# Side-chain choices for a minibinder against a metallo-beta-lactamase domain

A site built largely from loops poses an awkward chemical problem: exposed backbone and charged side chains need polar partners, while neighbouring aromatic rings and prolines need cover from water. Here an 87-residue helical minibinder meets such a site on a metallo-beta-lactamase domain-containing protein. All structures and binding effects below are computed predictions, not experimental measurements.

Target sequence: MATARPASTKRHLNSNLRGSARPDYLEFAMPNHIVQVGDVELISLNDNLPLRSPFVAFPHTTMEQWQEYPELMADHENGKHRWGSLAVRSSGKLIIVDTGMQGEGCYLLEDMKAKGIDREAVDLVVFTHVHPDHVGWNYTDGKPNFPNARFLVPQKDWDYWTQPDVINTVEYVVPQVLPLKEDGVMDLMDGEYQITPELQSYPTPGHTPGHNSIRVTSKGKHAFILGDVAHSPIQAHYTDWCPEFDIDPDTARVTRHAVMDLLEAEGTLVSAGHFPDPGFGRFVRGEERRYWQGI

Starting binder: MEELLENLKKYLEYHGKEVTEDSKEVAKAIYEKTKNLPIKYAIQFLLSLTFEEFKELVEAAEEGDFKYLRELVNWYYNKYKHLFLYS

Folding the sequences together gives this model.
């Protein structure tokens, strides 16, 4: 919860030079946020579109490198970032992949409503991994936000974050994840878990121990729900770059190379929650480098 | 603390500025706010501030208003912590 800004007797420049880029949802329709993959419908959701320095995630990079991709920058200091999630309609089920972060400026539930998604109609919630911006809307004031859903949690992340000397080093596991088990609505995913006939988890470890992506296959069409294998389109070019958030950066780097090589070779449609809104695109090979081609 | 000051120097050089005693006071306030966390979070917090926001903190230090400096640091920390602690 944000506190009131302290006052000074001195005049200060406008503190509103930086903020979240949140559109007015009552006046804005976003049909471009929907992609059909055979019989599966993917619906891009936004929780927040924050502006921040790219050096927060990637402190060992240079602004010259980021300037090669001016579309990723909001101004000379700040990059455009996205905390996104995904609604999926598959085999008669409504599924949410990752539940955002419940913080200042975050609006996932409002975005769902604006896009015609009834949170009470959600059958399954599937987590790519357990980090605060992926599990953050499970509960508000102790009440479930997806009251009729079961929750699929990666086994290796559950094991990691519930260790006695780990669980209390963070603020989100106790209020957002532990109650799923206590409420009897949690199932654990291990390996290549079949979520629906069309959706299968695909282990992509490193960012967290249990990080997984989701393969979508329907009527010969394919998509890949990336998770946090990558955090920015710039990593298509600089695939070795690990953000400061990686628990096991060496494994994450190997995973990122393997996944990007696979997706490039197959030409697979990708949904990437941290990539520019709506987060749909493909990894393609240019003359000198791989790049992200968004839609 | 030494690593934070190295990053302060790099941050200021990027903006065409030199380290001053007042900018070191800002770094100290950031360090104190994050002292129960790994040092990388102090660095990430520093990097989360715009240069205008950083200058505001330096101005508080220049005027010797260290209570106000700590209050502002706390306010910016709470405003931005969700951007740099985890993703």

Each variant is made from the running best, initially the starting binder, and its swaps carry forward only if it ranks higher.

## Helix 5 and the binder's tail

How does the Y68M variant stack up against the running best on binding?

Result: Roughly level in the prediction, so Y68 stays. Its ring, on helix 5, lies against target P6, A7 and S8. Methionine finds no lasting partner, and binder W75 loses its hydrogen bond to the target's T3 backbone. These contacts appear dispensable.

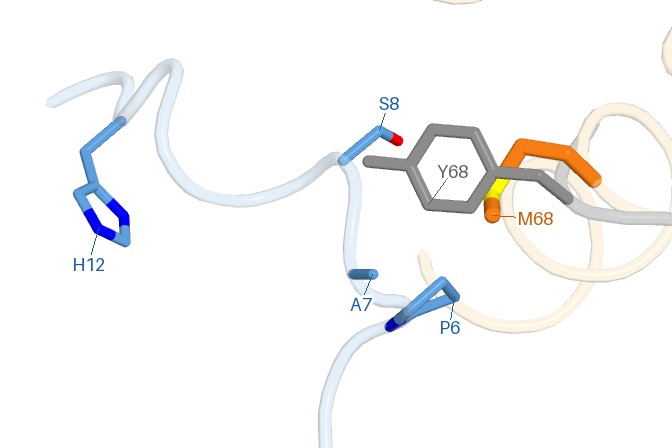
Y68M beside target P6, A7 and S8, with the old side chain gray, the new one orange and target residues blue. In every panel, a dashed line is a polar contact in that particular model; only those that persist from model to model count as bonds in the text.

Assume S87Q is introduced at the binder's tip. Is binding predicted to drop?

Result: No, it is predicted to rise, and Q87 carries forward. Serine touches target F245 and hydrogen-bonds through its backbone to target H131 and H207. Glutamine keeps all this, adds hydrogen bonds to target R52, H81 and W83, and rests against W83 and D133. Its longer side chain probably reaches polar partners that serine cannot.

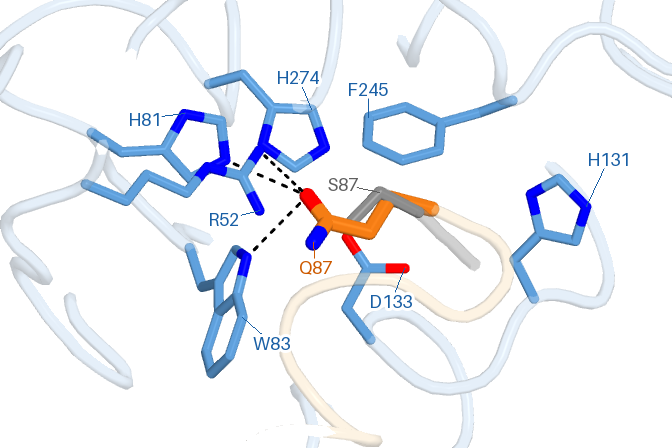
S87Q among target R52, H81, W83, H131, D133 and F245.

Does Q87Y undermine what the running best already does well?

Result: Yes, predicted binding falls sharply, and Q87 stays. With glutamine's network gone, the binder cannot be placed reliably. A bulky, rigid ring plausibly fits poorly where a flexible amide both donates and accepts hydrogen bonds.

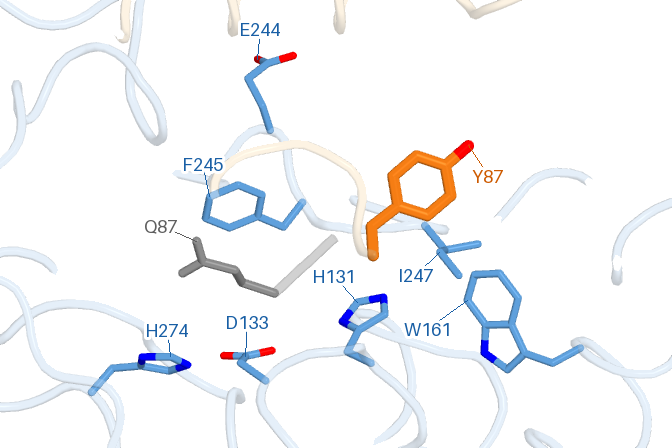
Q87Y laid onto the earlier pose, near target H131, D133, E244 and F245.

Relative to the running best, would G64I with Y80M be expected to raise or lower binding?

Result: Lower it greatly, by the prediction, so neither is kept. Binder G64, in a loop, only grazes target K10, as helix 5's Y80 does target R18. The variant's placement is uncertain, and such faint contacts do not explain the loss. Glycine may permit a turn that isoleucine resists, but neither swap is tested alone.

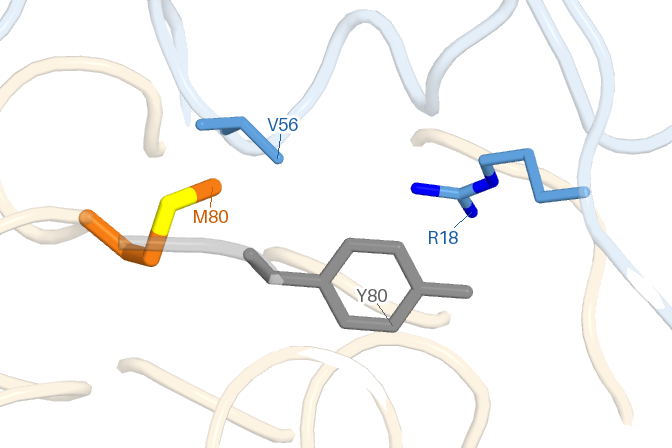
Y80M laid onto the earlier pose, near target R18 and V56.

How does D65L with K79G compare with the running best?

Result: Far behind in predicted binding, and both are dropped. Binder loop residue D65 lies against target K10, while K79 on helix 5 has no persistent partner. No trustworthy pose emerges for the variant. Removing an acid beside lysine could hurt, as could loosening a helix with glycine.

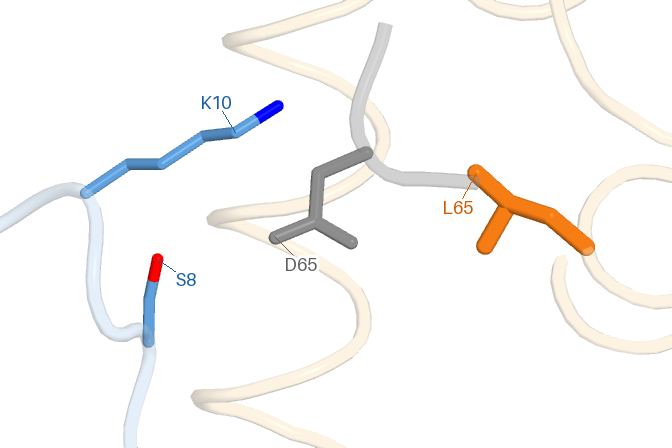
D65L laid onto the earlier pose, near target S8 and K10.

## Helices 1, 4 and 5

Assume Y14R and E53D are introduced together. Is binding predicted to drop?

Result: No, it is predicted to rise greatly, and both carry forward. On helix 1, Y14 touches target M63 and H76 and hydrogen-bonds to the H76 backbone. Arginine instead lies against target F55, whose aromatic ring may suit its flat, charged end. On helix 4, either acid at position 53 merely brushes target N16. The credit cannot be divided between the swaps.

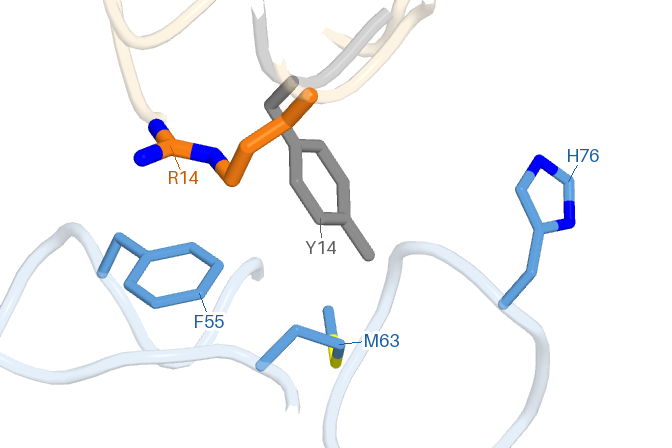
Y14R with target F55, M63 and H76.

Does R14I with T50K undermine the running best?

Result: Yes, modelled binding weakens, so R14 and T50 stay. Isoleucine still meets target F55, but without arginine's charge. Binder loop residue T50 grazes target R18 and E77, whereas lysine settles on nothing. Binder F51 loses its backbone hydrogen bond to target E77. Binder K10 gains contact with target F55 and hydrogen bonds to the P59 and T61 backbones, apparently without compensating.

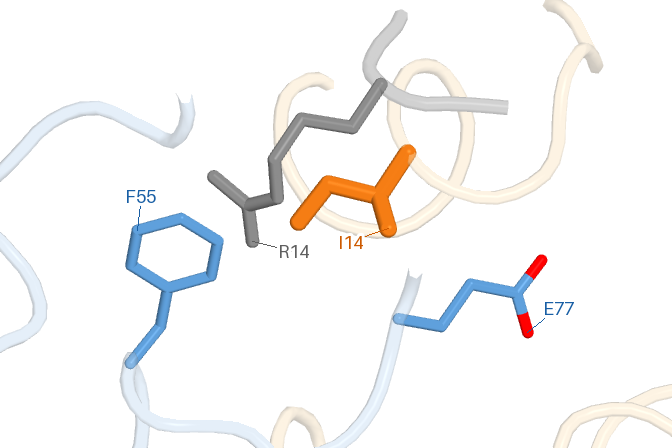
R14I with target F55 and E77.

Would D53E with W75Y be expected to raise or lower binding?

Result: Lower it, most likely, so neither is kept. Binder W75 covers target R5 and P6 and hydrogen-bonds to the T3 backbone; tyrosine maintains none of this. Binder position 53 loses its faint touch on target N16, and binder L83 stops resting against target R52. Either swap could be responsible.

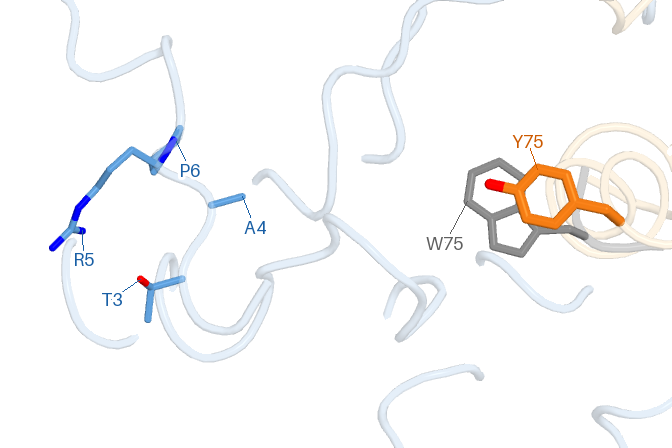
W75Y with target T3, A4, R5 and P6.

How does L72Y with K81E, both on helix 5, stack up against the running best?

Result: Behind it in predicted binding, and both are dropped. Leucine sits against target P6, while the larger tyrosine only skims R5 and P6. Binder K81 forms a salt bridge with target E171, and glutamate replaces that attraction with like charges close together. Poorer packing and repulsion may both contribute.

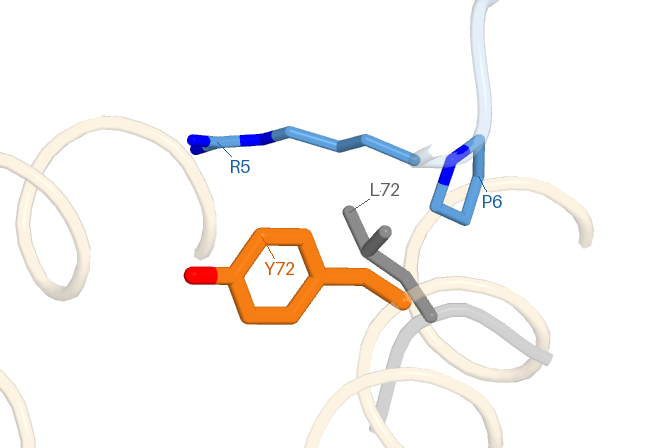
L72Y with target R5 and P6.

## Helix 3 and its neighbours

Assume helix 3 receives Q44M and L47H. Is binding predicted to drop?

Result: No, it is predicted to rise, and both carry forward. Q44 hydrogen-bonds to the target's V56 backbone and touches E244. Methionine gives up that bond but nestles against target V56, E244 and F245. Histidine keeps leucine's contacts with target F55 and V56, and binder E56 gains a hydrogen bond to target N14. Broader nonpolar packing may help, though neither swap is isolated.

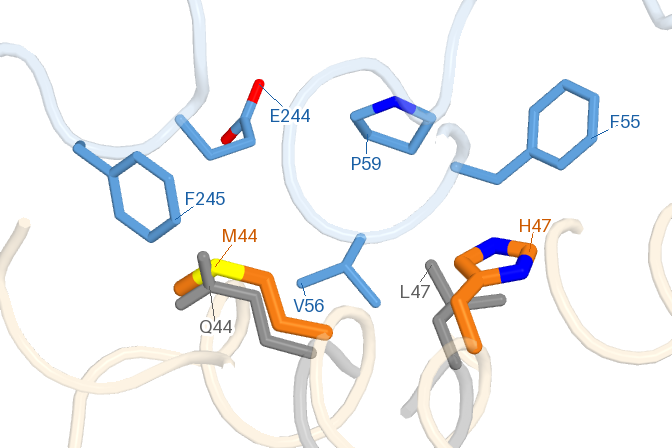
Q44M and L47H with target F55, V56, P59, E244 and F245.

Does L49N with E52T undermine what the running best does well?

Result: Yes, predicted binding drops steeply, so neither is kept. Binder loop residue L49 brushes target R18 and E77, whereas asparagine meets target S53. On helix 4, E52 touches and hydrogen-bonds to target N16, which the shorter threonine does not engage. Binder S48 and Y80 also lose target R18, and binder E56 loses target N14, suggesting a loosened hold on that whole segment.

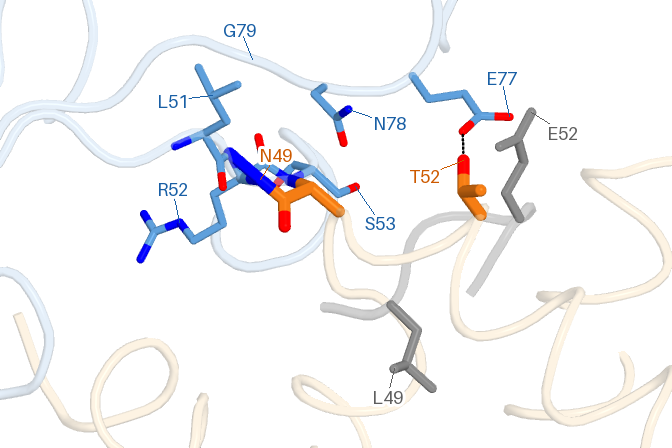
L49N and E52T near target R52, S53 and E77, with the old binder laid onto the new pose.

## Helix 5 and the central loop

Relative to the running best, would W75D be expected to raise or lower binding?

Result: Neither; predicted binding is about unchanged, and W75 stays. Aspartate gives up tryptophan's contacts with target R5 and P6, and binder E56 loses its salt bridge to R5 and hydrogen bond to target N14. The large ring seems to contribute little in this design.

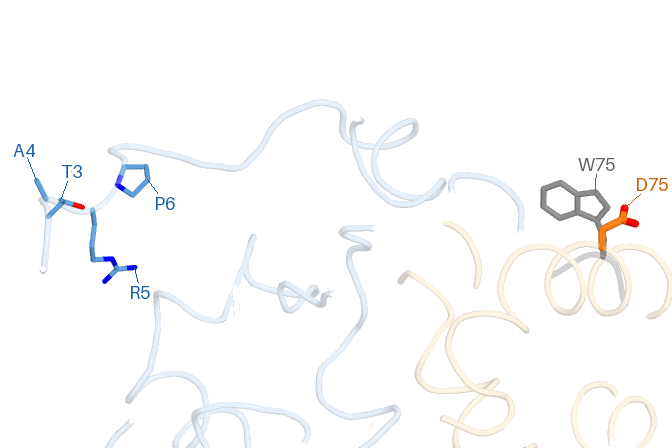
W75D with target T3, A4, R5 and P6.

How does T50N stack up against the running best?

Result: Roughly level in modelled binding, so T50 stays. Threonine's glancing contacts with target R18 and E77 give way to a hydrogen bond with target N78. That bond may only repay the cost of displacing water.

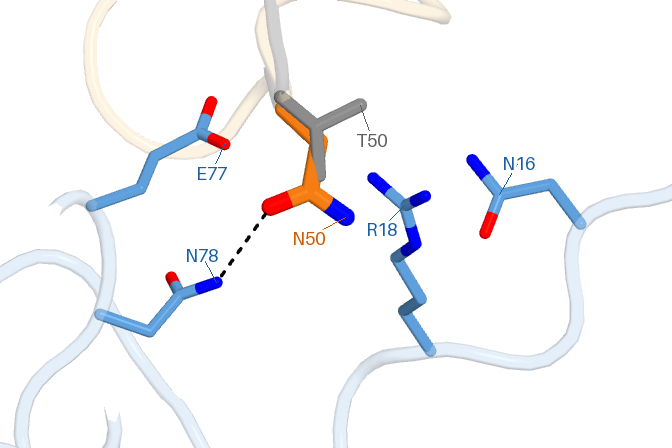
T50N with target N16, R18, E77 and N78.

Assume S48E and L83D are introduced. Is binding predicted to drop?

Result: Yes, it is predicted to drop, and neither is kept. On helix 3, S48's backbone hydrogen bond to target R18 gives way to glutamate's salt bridges with R18 and R52 and contact with V56. On helix 5, aspartate also pairs with target R18 and keeps leucine's backbone bond to R52 and contact with W83, but loses its packing against R52. Binder H82 also leaves target W83. The new salt bridges may not repay lost packing and the cost of burying charge.

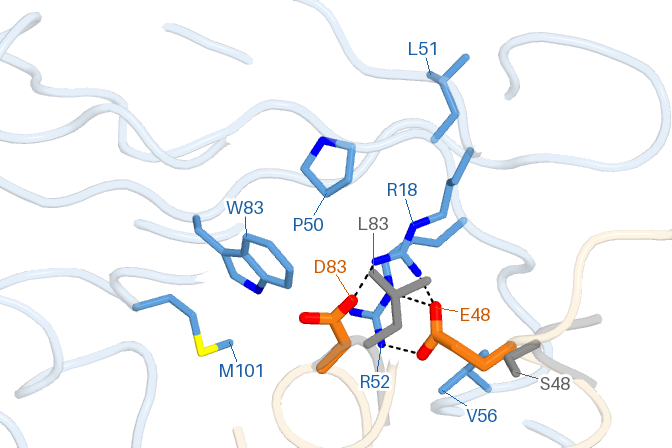
S48E and L83D with target R18, R52, V56 and W83.

Does F51H with W75Y undermine the running best?

Result: No, it keeps pace in the prediction, and the running best stands. On helix 4, F51's backbone hydrogen bond to target E77 fades to a light touch with histidine, while tyrosine at 75 again loses target R5 and P6. This tolerance hints that D53E drives the earlier loss alongside W75Y, although the surrounding design differs.

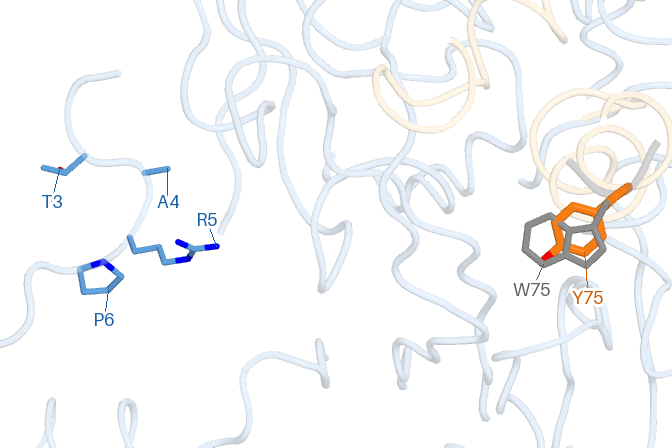
W75Y beside target T3, A4, R5 and P6.

Would Y68L with L85Y be expected to raise or lower binding?

Result: Neither; binding is predicted to stay about level, so neither is kept. Leucine only skims target P6, A7 and S8, where Y68 lies snugly. In the binder's tail, L85 grazes target P132, while tyrosine rests on V170. The effects could cancel, but Y68M already suggests that position 68 is tolerant.

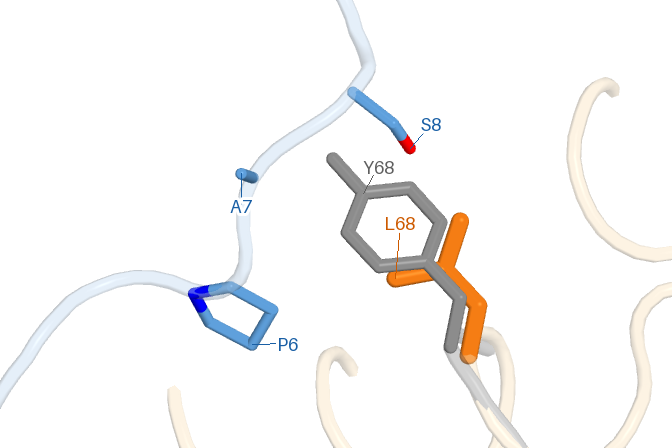
Y68L with target P6, A7 and S8.

## The whole interface

The overall best carries Y14R, Q44M, L47H, E53D and S87Q. Its interface is confidently modelled, and its predicted binding is far better than the starting binder's.

Final binder: MEELLENLKKYLERHGKEVTEDSKEVAKAIYEKTKNLPIKYAIMFLHSLTFEDFKELVEAAEEGDFKYLRELVNWYYNKYKHLFLYQ

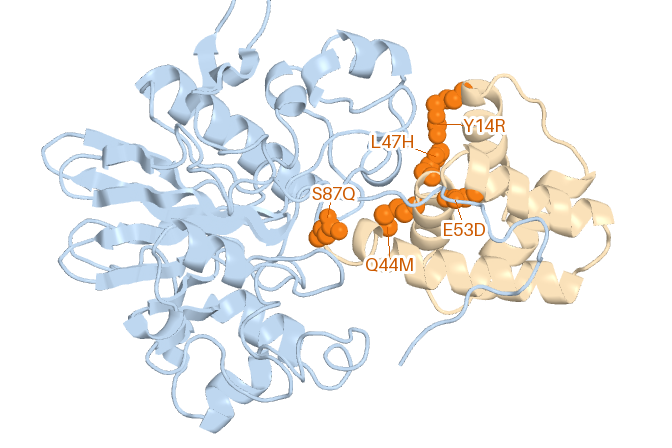
The final complex, with the target pale blue, the binder pale orange and side chains that differ from the start as orange spheres.

The predictions most clearly favor a long, flexible amide at binder position 87, reaching target R52 and W83 while its backbone bonds to H131 and H207. As a pair, they favor arginine at 14 against target F55 and a short acid at 53 near target N16. They likewise favor methionine at 44 with histidine at 47, covering target F55, V56 and F245.

The predictions argue against tyrosine at binder position 87. Less certainly, since these swaps come in pairs, they favor keeping binder L49, E52, G64 and D65, a positive K81 opposite target E171, and a nonpolar L83 against target R52 and W83. Binder positions 68 and 75 appear more forgiving, and extra hydrogen bonds or salt bridges do not by themselves improve predicted binding.